The target was a bacterial polymer-forming cytoskeletal protein, or possibly one domain of it. Its binding site lay mainly toward the C-terminal end, where strands and loops present hydrophobic side chains among charged ones. The binder was a nanobody, numbered sequentially along its chain, as was the target.

Target sequence: MANTTIGSSIVIEGEITSQEAVVVQGTVKGKIETSQSVFVENSATVEADVTGESVEVSGNVTGNVDAQTRVEIKAEGSMVGDVKSPRILIADGARYKGSIDMGQ

Starting nanobody: QVQLQESGGGLVQAGGSLRLSCKASGIILSSAQVTWYRQAPGKERELVALIVGKTGIYTVDSVKGRFTISRDNVQNTVYLEMNNLKPEDTAVYYCNAYDFSAERDYWGQGTQVTVSS

Predicted complex (target, then binder):
């Protein structure tokens, strides 16, 4: 499986639509939508609504996250916004503020 | 060997209260994420509330103010206190514990909650 990587020096303001996994190391403002997983790495800043199969947050997310199977906020991750997913994992040390709802 | 045992379900009239318990052996619940799920007939299982770490408590909006999740570390037990119950709260309630170090879920067998009008 190929993935799409948004490198740490990249700033995108717009909408990303993909059928592959999306790895964010840089800055995205707007929207990320994929049919596969989204990885927000610890260097990333995402000010966007994020839709994917699964979403893993190790960096900073401001916006709503909608995942088909699971959202995980890692210990180093920070998120502000609403999470909609059948499974939600918030590691000890993660910073999360927002509402949690089932995606279905 | 990890075991989770839910208890405290039953039949209650609308407006009533129940307290569910999830008692664990083989895993320390204070080191896990513990999540209550529920599944109504003909519906998919849905997250209700979760507790993790010292201060991580989250509840879904549909039950906020009515349901409270808590943990007793001495008894190794997580509770779901359910107040002002409504017929739409009728479901089998499941306890899930996720062990971050093992990256494994453990599930209880579920306890039935039935809210009559």
């Amino acid at each position: 499986m190929a993935n799409t990587t948004i490198g740490s020096s990249i700033v995108i303001e717009g909408e990303i639509t993909s059928q592959e996994a999306v790895v964010v190391q840089g800055t995205v403002k707007g929207k990320i939508e994929t049919s596969q997983s989204v990885f927000v790495e610890n260097s990333a800043t995402v000010e966007a609504d994020v839709t994917g199969e699964s979403v893993e947050v190790s960096g900073n997310v401001t916006g709503n996250v909608d995942a088909q199977t699971r959202v995980e906020i890692k210990a180093e991750g920070s998120m502000v916004g609403d999470v909609k997913s059948p499974r939600i994992l918030i590691a000890d040390g993660a910073r999360y503020k927002g509402s949690i709802d089932m995606g279905q | 060997q990890v075991q989770l045992q839910e208890s405290g379900g039953g039949l209650v009239q609308a407006g009533g209260s129940l307290r569910l318990s999830c008692k664990a052996s083989g895993i320390i619940l204070s080191s896990a994420q513990v999540t209550w799920y529920r599944q109504a007939p003909g519906k998919e299982r849905e997250l209700v509330a979760l507790i993790v770490g010292k201060t991580g408590i989250y509840t879904v909006d549909s039950v906020k103010g009515r349901f409270t999740i808590s943990r007793d570390n001495v008894q190794n037990t997580v509770y779901l206190e359910m107040n002002n119950l409504k017929p739409e709260d009728t479901a089998v309630y499941y306890c899930n514990a996720y062990d971050f170090s093992a990256e494994r879920d453990y599930w209880g067998q579920g306890t039935q909650v039935t809210v009559s009008s």

All structures and outcomes below were computed with a structural model and, although plausible, have not been verified by measurement.

In the starting design, Gln33 of CDR1 hydrogen-bonded to the backbone of target Ile88 and Ile90 and lay against Leu89. In CDR2, Val52 met target Ile90, while Tyr58 covered Ile90, Tyr96 and Ile100. In CDR3, Tyr98 rested on target Leu89, Phe100 rested on Ala91, and Asp105 formed a salt bridge with Arg87. Framework Glu46 and Leu47 met target Met102, with Leu47 also reaching Ile88. All swaps were made in the binder.

Trial 1 logged Y58H, T59S and D105L. Predicted affinity for the target worsened greatly. The model could not place the variant reliably. Thr59 had made no steady contact, but histidine put a smaller, more polar ring where Tyr58 had covered hydrophobic residues, and leucine could not form the salt bridge to target Arg87. Either change could have mattered.

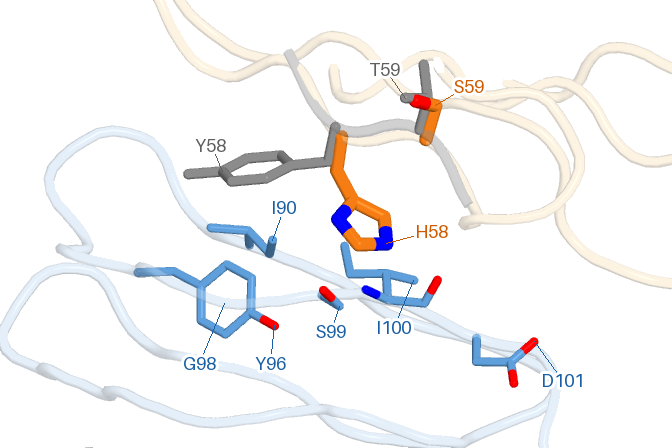
Y58H and T59S, laid onto the earlier pose near target Ile90, Tyr96 and Ile100, with old side chains gray, new ones orange and target residues blue. In every panel, a dashed line is a polar contact in that particular model; the discussion ignores those that don't recur across predictions.

Trial 2 made two changes to the starting design, V52Y and Y98R. The predicted outcome for binding was a large decline. No dependable pose emerged. Tyrosine may have been too bulky for the place of Val52 beside target Ile90, and arginine replaced the ring on target Leu89 with a positive charge near Arg87.

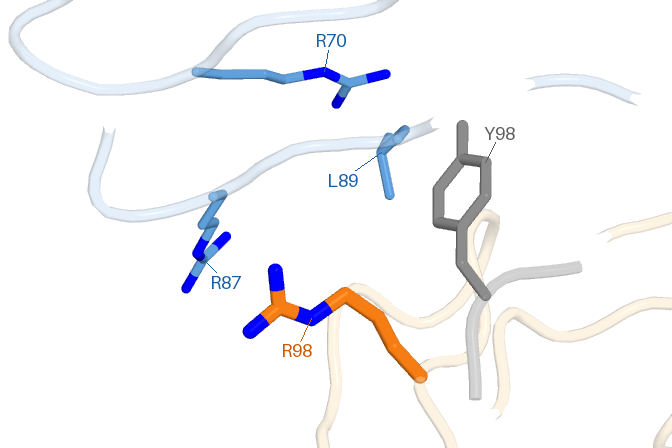
Y98R with target Arg70, Arg87 and Leu89.

In trial 3, the variant carrying Y98R and D105N was expected to bind far less tightly than the starting design. Its position on the target was again uncertain. Together the swaps added a positive charge and removed a negative one, which plausibly suited the region around target Arg87 poorly.

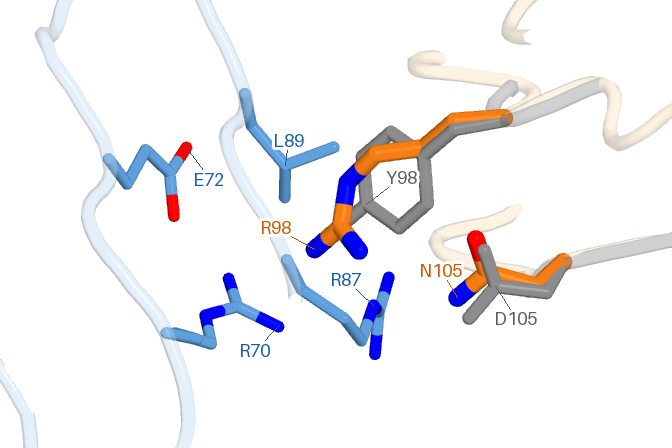
Y98R and D105N, laid onto the earlier pose near target Arg70, Glu72, Arg87 and Leu89.

Trial 4 introduced F100Y and D105M. Modelled affinity fell sharply. With no reliable pose, new contacts could not be read. Tyrosine added a hydroxyl to the ring on target Ala91, and methionine gave up the charge that had paired with Arg87. Loss of that salt bridge was a suspect shared with trials 1 and 3, though never isolated.

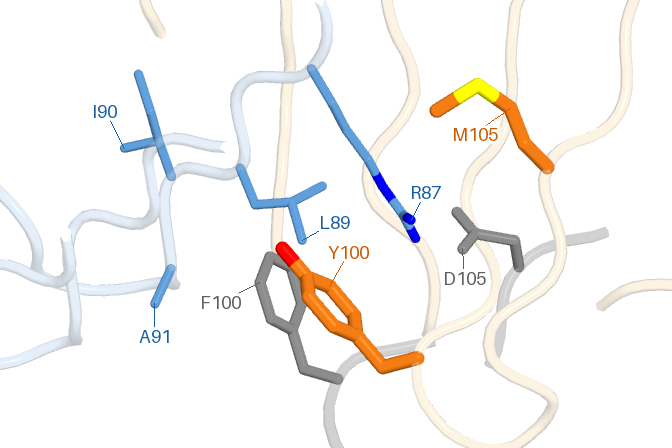
F100Y and D105M with target Arg87, Leu89, Ile90 and Ala91.

Trial 5 changed the binder by Q33N, V52R and G53K. The result was a steep decline in predicted binding, with no settled pose. Asparagine may have been too short to reach the target backbone as Gln33 had. Arginine put a long, charged side chain beside target Ile90, and lysine replaced a glycine that had only grazed Asp92.

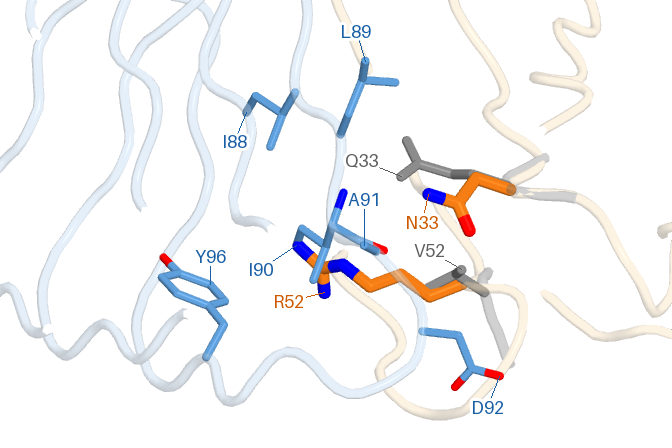
V52R and Q33N, laid onto the earlier pose near target Ile88, Leu89, Ile90 and Asp92.

In trial 6, the G53N, Y58F and A102G variant was predicted to bind more tightly than the starting design. Asn53 lay against target Asp92 and hydrogen-bonded to it. Phe58 kept the contacts with target Ile90, Tyr96 and Ile100 without a hydroxyl, while position 102 still made no steady contact. Binder Leu50 gained target Ile100, and binder Leu47 lost Met102. Credit could not be divided among the swaps, and all three were carried forward.

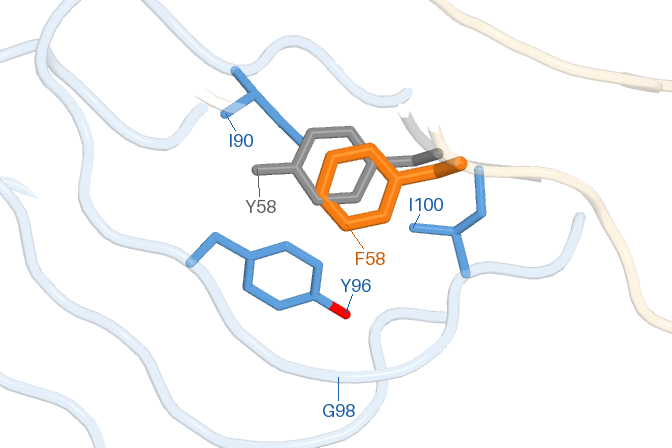
Y58F with target Ile90, Tyr96, Gly98 and Ile100.

Trial 7 added V52T and T55V to the best design so far. Computed affinity worsened greatly. The pose shifted as Thr52 exchanged the contact with target Ile90 for a hydrogen bond to Asp92. Val55, at a position without steady contact before, and binder Gly56 made backbone hydrogen bonds to the same aspartate. Binder Tyr37 gained target Met102, but Glu46, Leu47 and Leu50 lost their contacts with target Met102, Ile88 and Ile100, respectively. The new polar bonds apparently did not repay the lost packing.

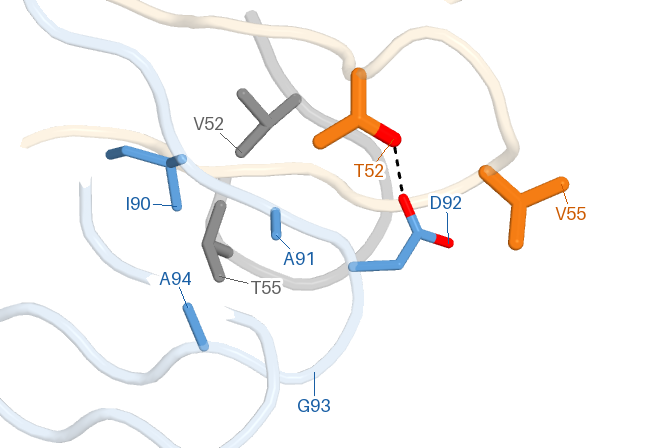
V52T and T55V with target Ile90, Ala91, Asp92, Gly93 and Ala94.

Trial 8 made the swaps N53G and I57G in the trial 6 design. The predicted outcome was an improvement in binding. Position 53 lost its hydrogen bond to target Asp92, which was therefore dispensable here, and neither Ile57 nor Gly57 contacted the target steadily. Elsewhere, binder Val52 reached target Asp92, binder Lys64 hydrogen-bonded to Ser99, and binder Asp61 approached the like-charged Asp101. Glycine may have let CDR2 settle differently. This became the best design so far.

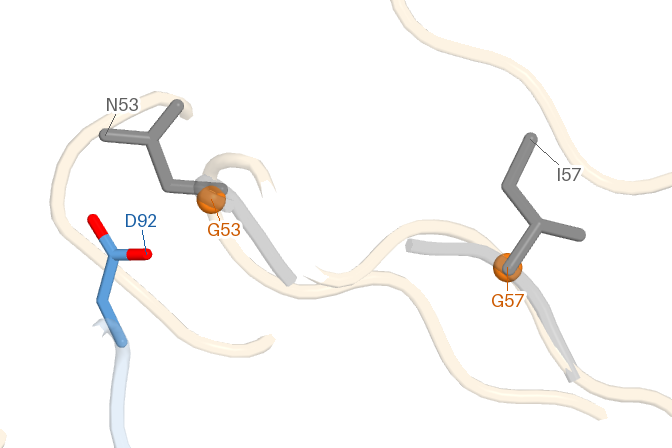
N53G and I57G with target Asp92.

In trial 9, the V52T, G53N and T55V variant was expected to bind more tightly than the trial 8 design. Thr52 kept the contact with target Ile90 but not with Asp92, which Asn53 only brushed. Thr55 had skimmed the target from Ile90 to Ala94, whereas the nonpolar Val55 nestled against Ile90 and Tyr96. Binder Phe100 also gained target Leu89. This sequence differed from that of trial 7 only by Gly57, suggesting that backbone freedom or reduced bulk there let the same side chains fit. All three swaps were kept.

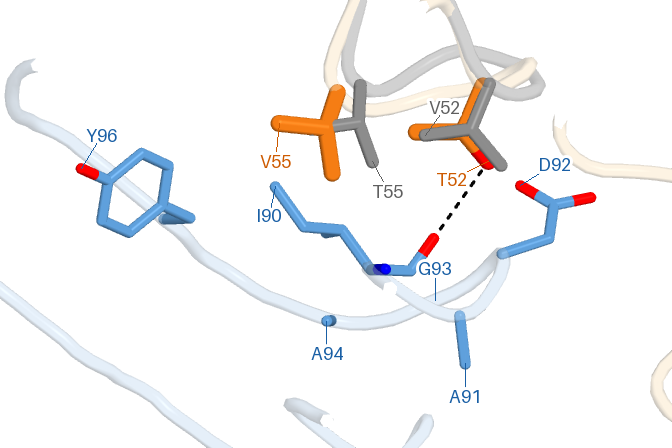
T55V and V52T with target Ile90, Asp92, Ala94 and Tyr96.

Trial 10 introduced L50F and N53L. Predicted affinity dropped far below that of the trial 9 design. Phe50 added target Ile90 to the Ile88 and Ile100 contacts of leucine, and Leu53 pressed against target Asp92. However, binder Val55 lost target Tyr96, and binder Val60 moved from Asp101 to Met102. The larger ring may have displaced its neighbors, or leucine may have been a poor partner for a carboxylate.

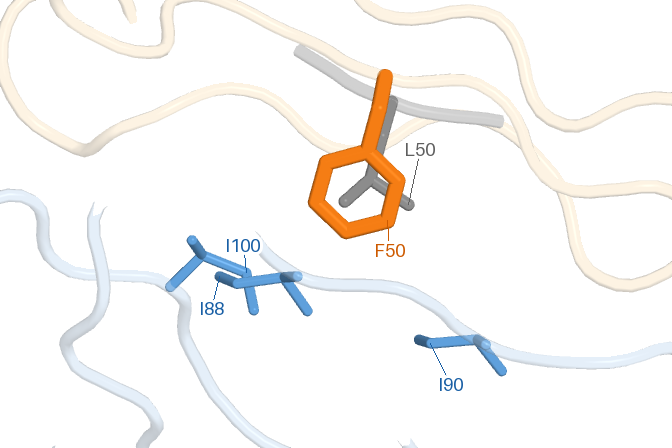
L50F with target Ile88, Ile90 and Ile100.

Trial 11 returned to the trial 9 design with Q33F, T52M and D105F. Modelled binding declined severely, and the variant could not be placed with confidence. The phenylalanines could reproduce neither the hydrogen bonds of Gln33 to the target backbone nor the salt bridge of Asp105. Methionine also lengthened the side chain facing target Ile90.

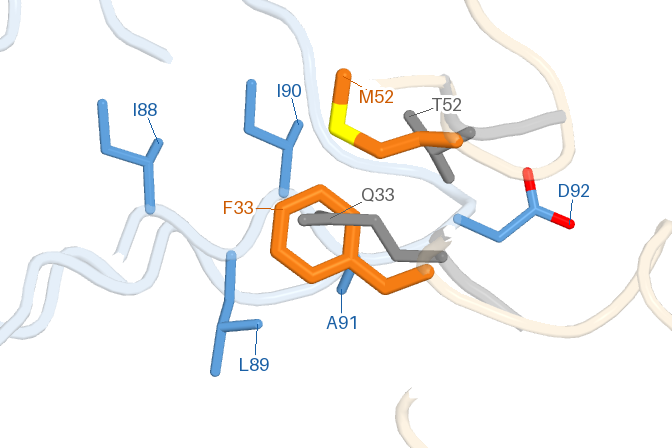
Q33F and T52M, laid onto the earlier pose near target Ile88, Leu89, Ile90 and Ala91.

In trial 12, the Q33K and T52V variant was predicted to bind far less tightly than the best design so far. It had no trustworthy pose. Valine had sat against target Ile90 in earlier designs, so suspicion fell mainly on Lys33, which lacked glutamine's ability both to donate and to accept hydrogen bonds along the target backbone.

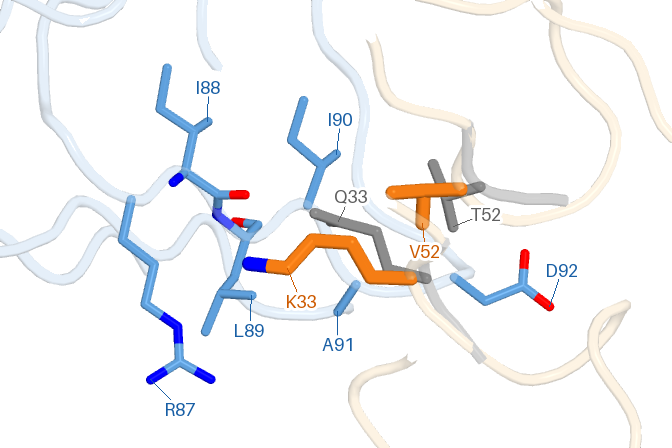
Q33K and T52V, laid onto the earlier pose near target Arg87, Ile88, Leu89 and Ile90.

Trial 13 combined Q33F, L50I and F58V. Computed affinity was much worse, and the pose was unresolved. Besides removing the Gln33 amide, the swaps changed the branching of the side chain against target Ile88 and Ile100. They also left a small valine where a ring had spanned target Tyr96 and Ile100.

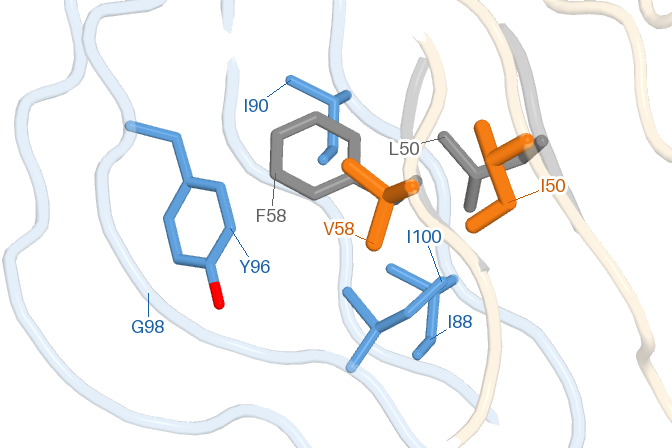
F58V and L50I, laid onto the earlier pose near target Ile88, Ile90, Tyr96 and Ile100.

Trial 14 altered the best design so far by S30G, F58H and T59G. The predicted outcome was a large decline in binding. The contacts did not explain it: His58 still met target Tyr96 and Ile100, position 59 still grazed Ile100, and position 30 made no steady contact. A more polar ring or a looser backbone may have contributed.

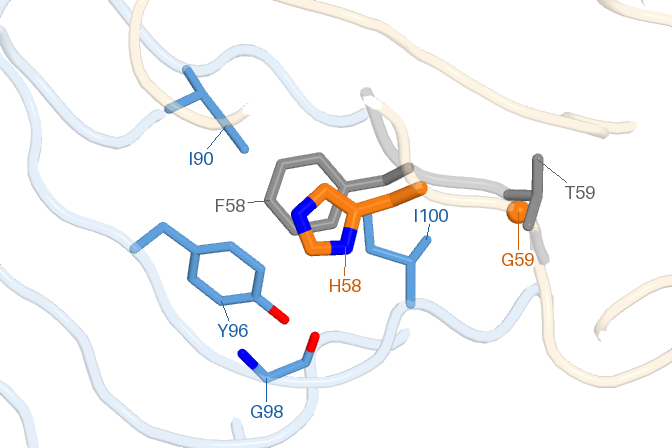
F58H and T59G with target Ile90, Tyr96, Gly98 and Ile100.

In trial 15, the S30K and F58Y variant was expected to bind far less tightly than the trial 9 design. Tyr58 kept the contacts with target Tyr96 and Ile100 and added a hydrogen bond to the Tyr96 backbone, while Lys30, like serine, had no steady partner. The contacts offered no clear cause, although burying a hydroxyl can cost more than its hydrogen bond returns.

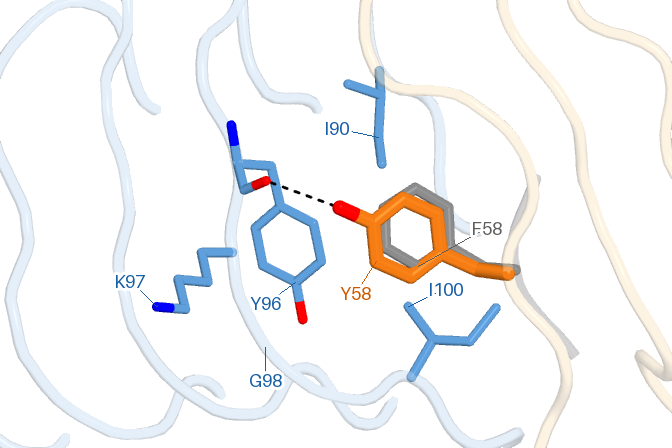
F58Y with target Ile90, Tyr96, Lys97, Gly98 and Ile100.

Trial 16 applied Q33E, N53G and F58Y to the trial 9 design. Predicted affinity worsened greatly, and no reliable pose was found. Gly53 and Tyr58 had each been compatible with a defined pose before. Glutamate was thus the likeliest cause, since it kept the shape of Gln33 but, when charged, could not donate a hydrogen bond to the target backbone.

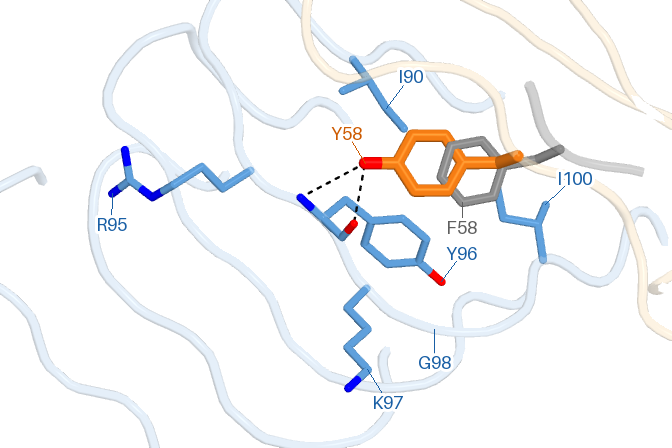
F58Y with target Ile90, Arg95, Tyr96, Lys97 and Ile100.

The best design overall was that of trial 9, which differed from the start by V52T, G53N, T55V, I57G, Y58F and A102G. It was predicted to bind far better than the starting nanobody, with a confidently modelled interface.

Final sequence: QVQLQESGGGLVQAGGSLRLSCKASGIILSSAQVTWYRQAPGKERELVALITNKVGGFTVDSVKGRFTISRDNVQNTVYLEMNNLKPEDTAVYYCNAYDFSGERDYWGQGTQVTVSS

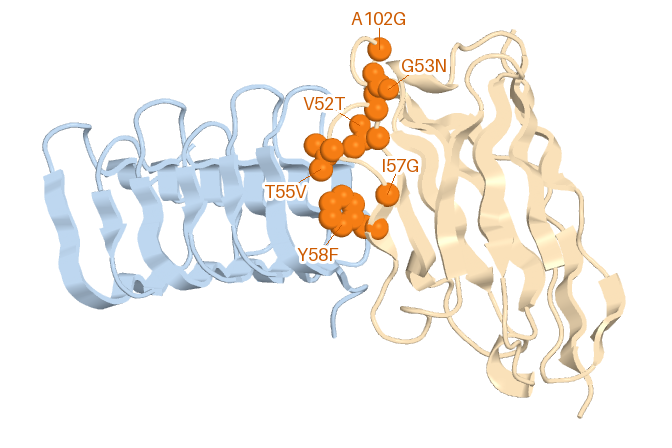
The whole final complex, with the target pale blue, the binder pale orange and the side chains that differ from the start as orange spheres.

The predictions favored a binder that covered target Ile88, Ile90, Tyr96 and Ile100 with closely fitted, largely nonpolar side chains: leucine at 47 and 50, a small branched residue at 52, valine at 55 and phenylalanine at 58. Thr52 and Val55 were favored only with glycine at 57. The predictions also favored keeping Gln33 against the target backbone, Asp105 opposite Arg87, and the rings of Tyr98 and Phe100 over Leu89 and Ala91, although these positions were only ever changed alongside others.

With the same caveat, the predictions argued against bulk at 50 and 52, positive charge at 98, smaller or more polar residues at 58, and replacement of Gln33 or Asp105. Extra hydrogen bonds to target Asp92 or the Tyr96 backbone did not reliably improve predicted binding, and preserving the hydrophobic fit appeared to matter more.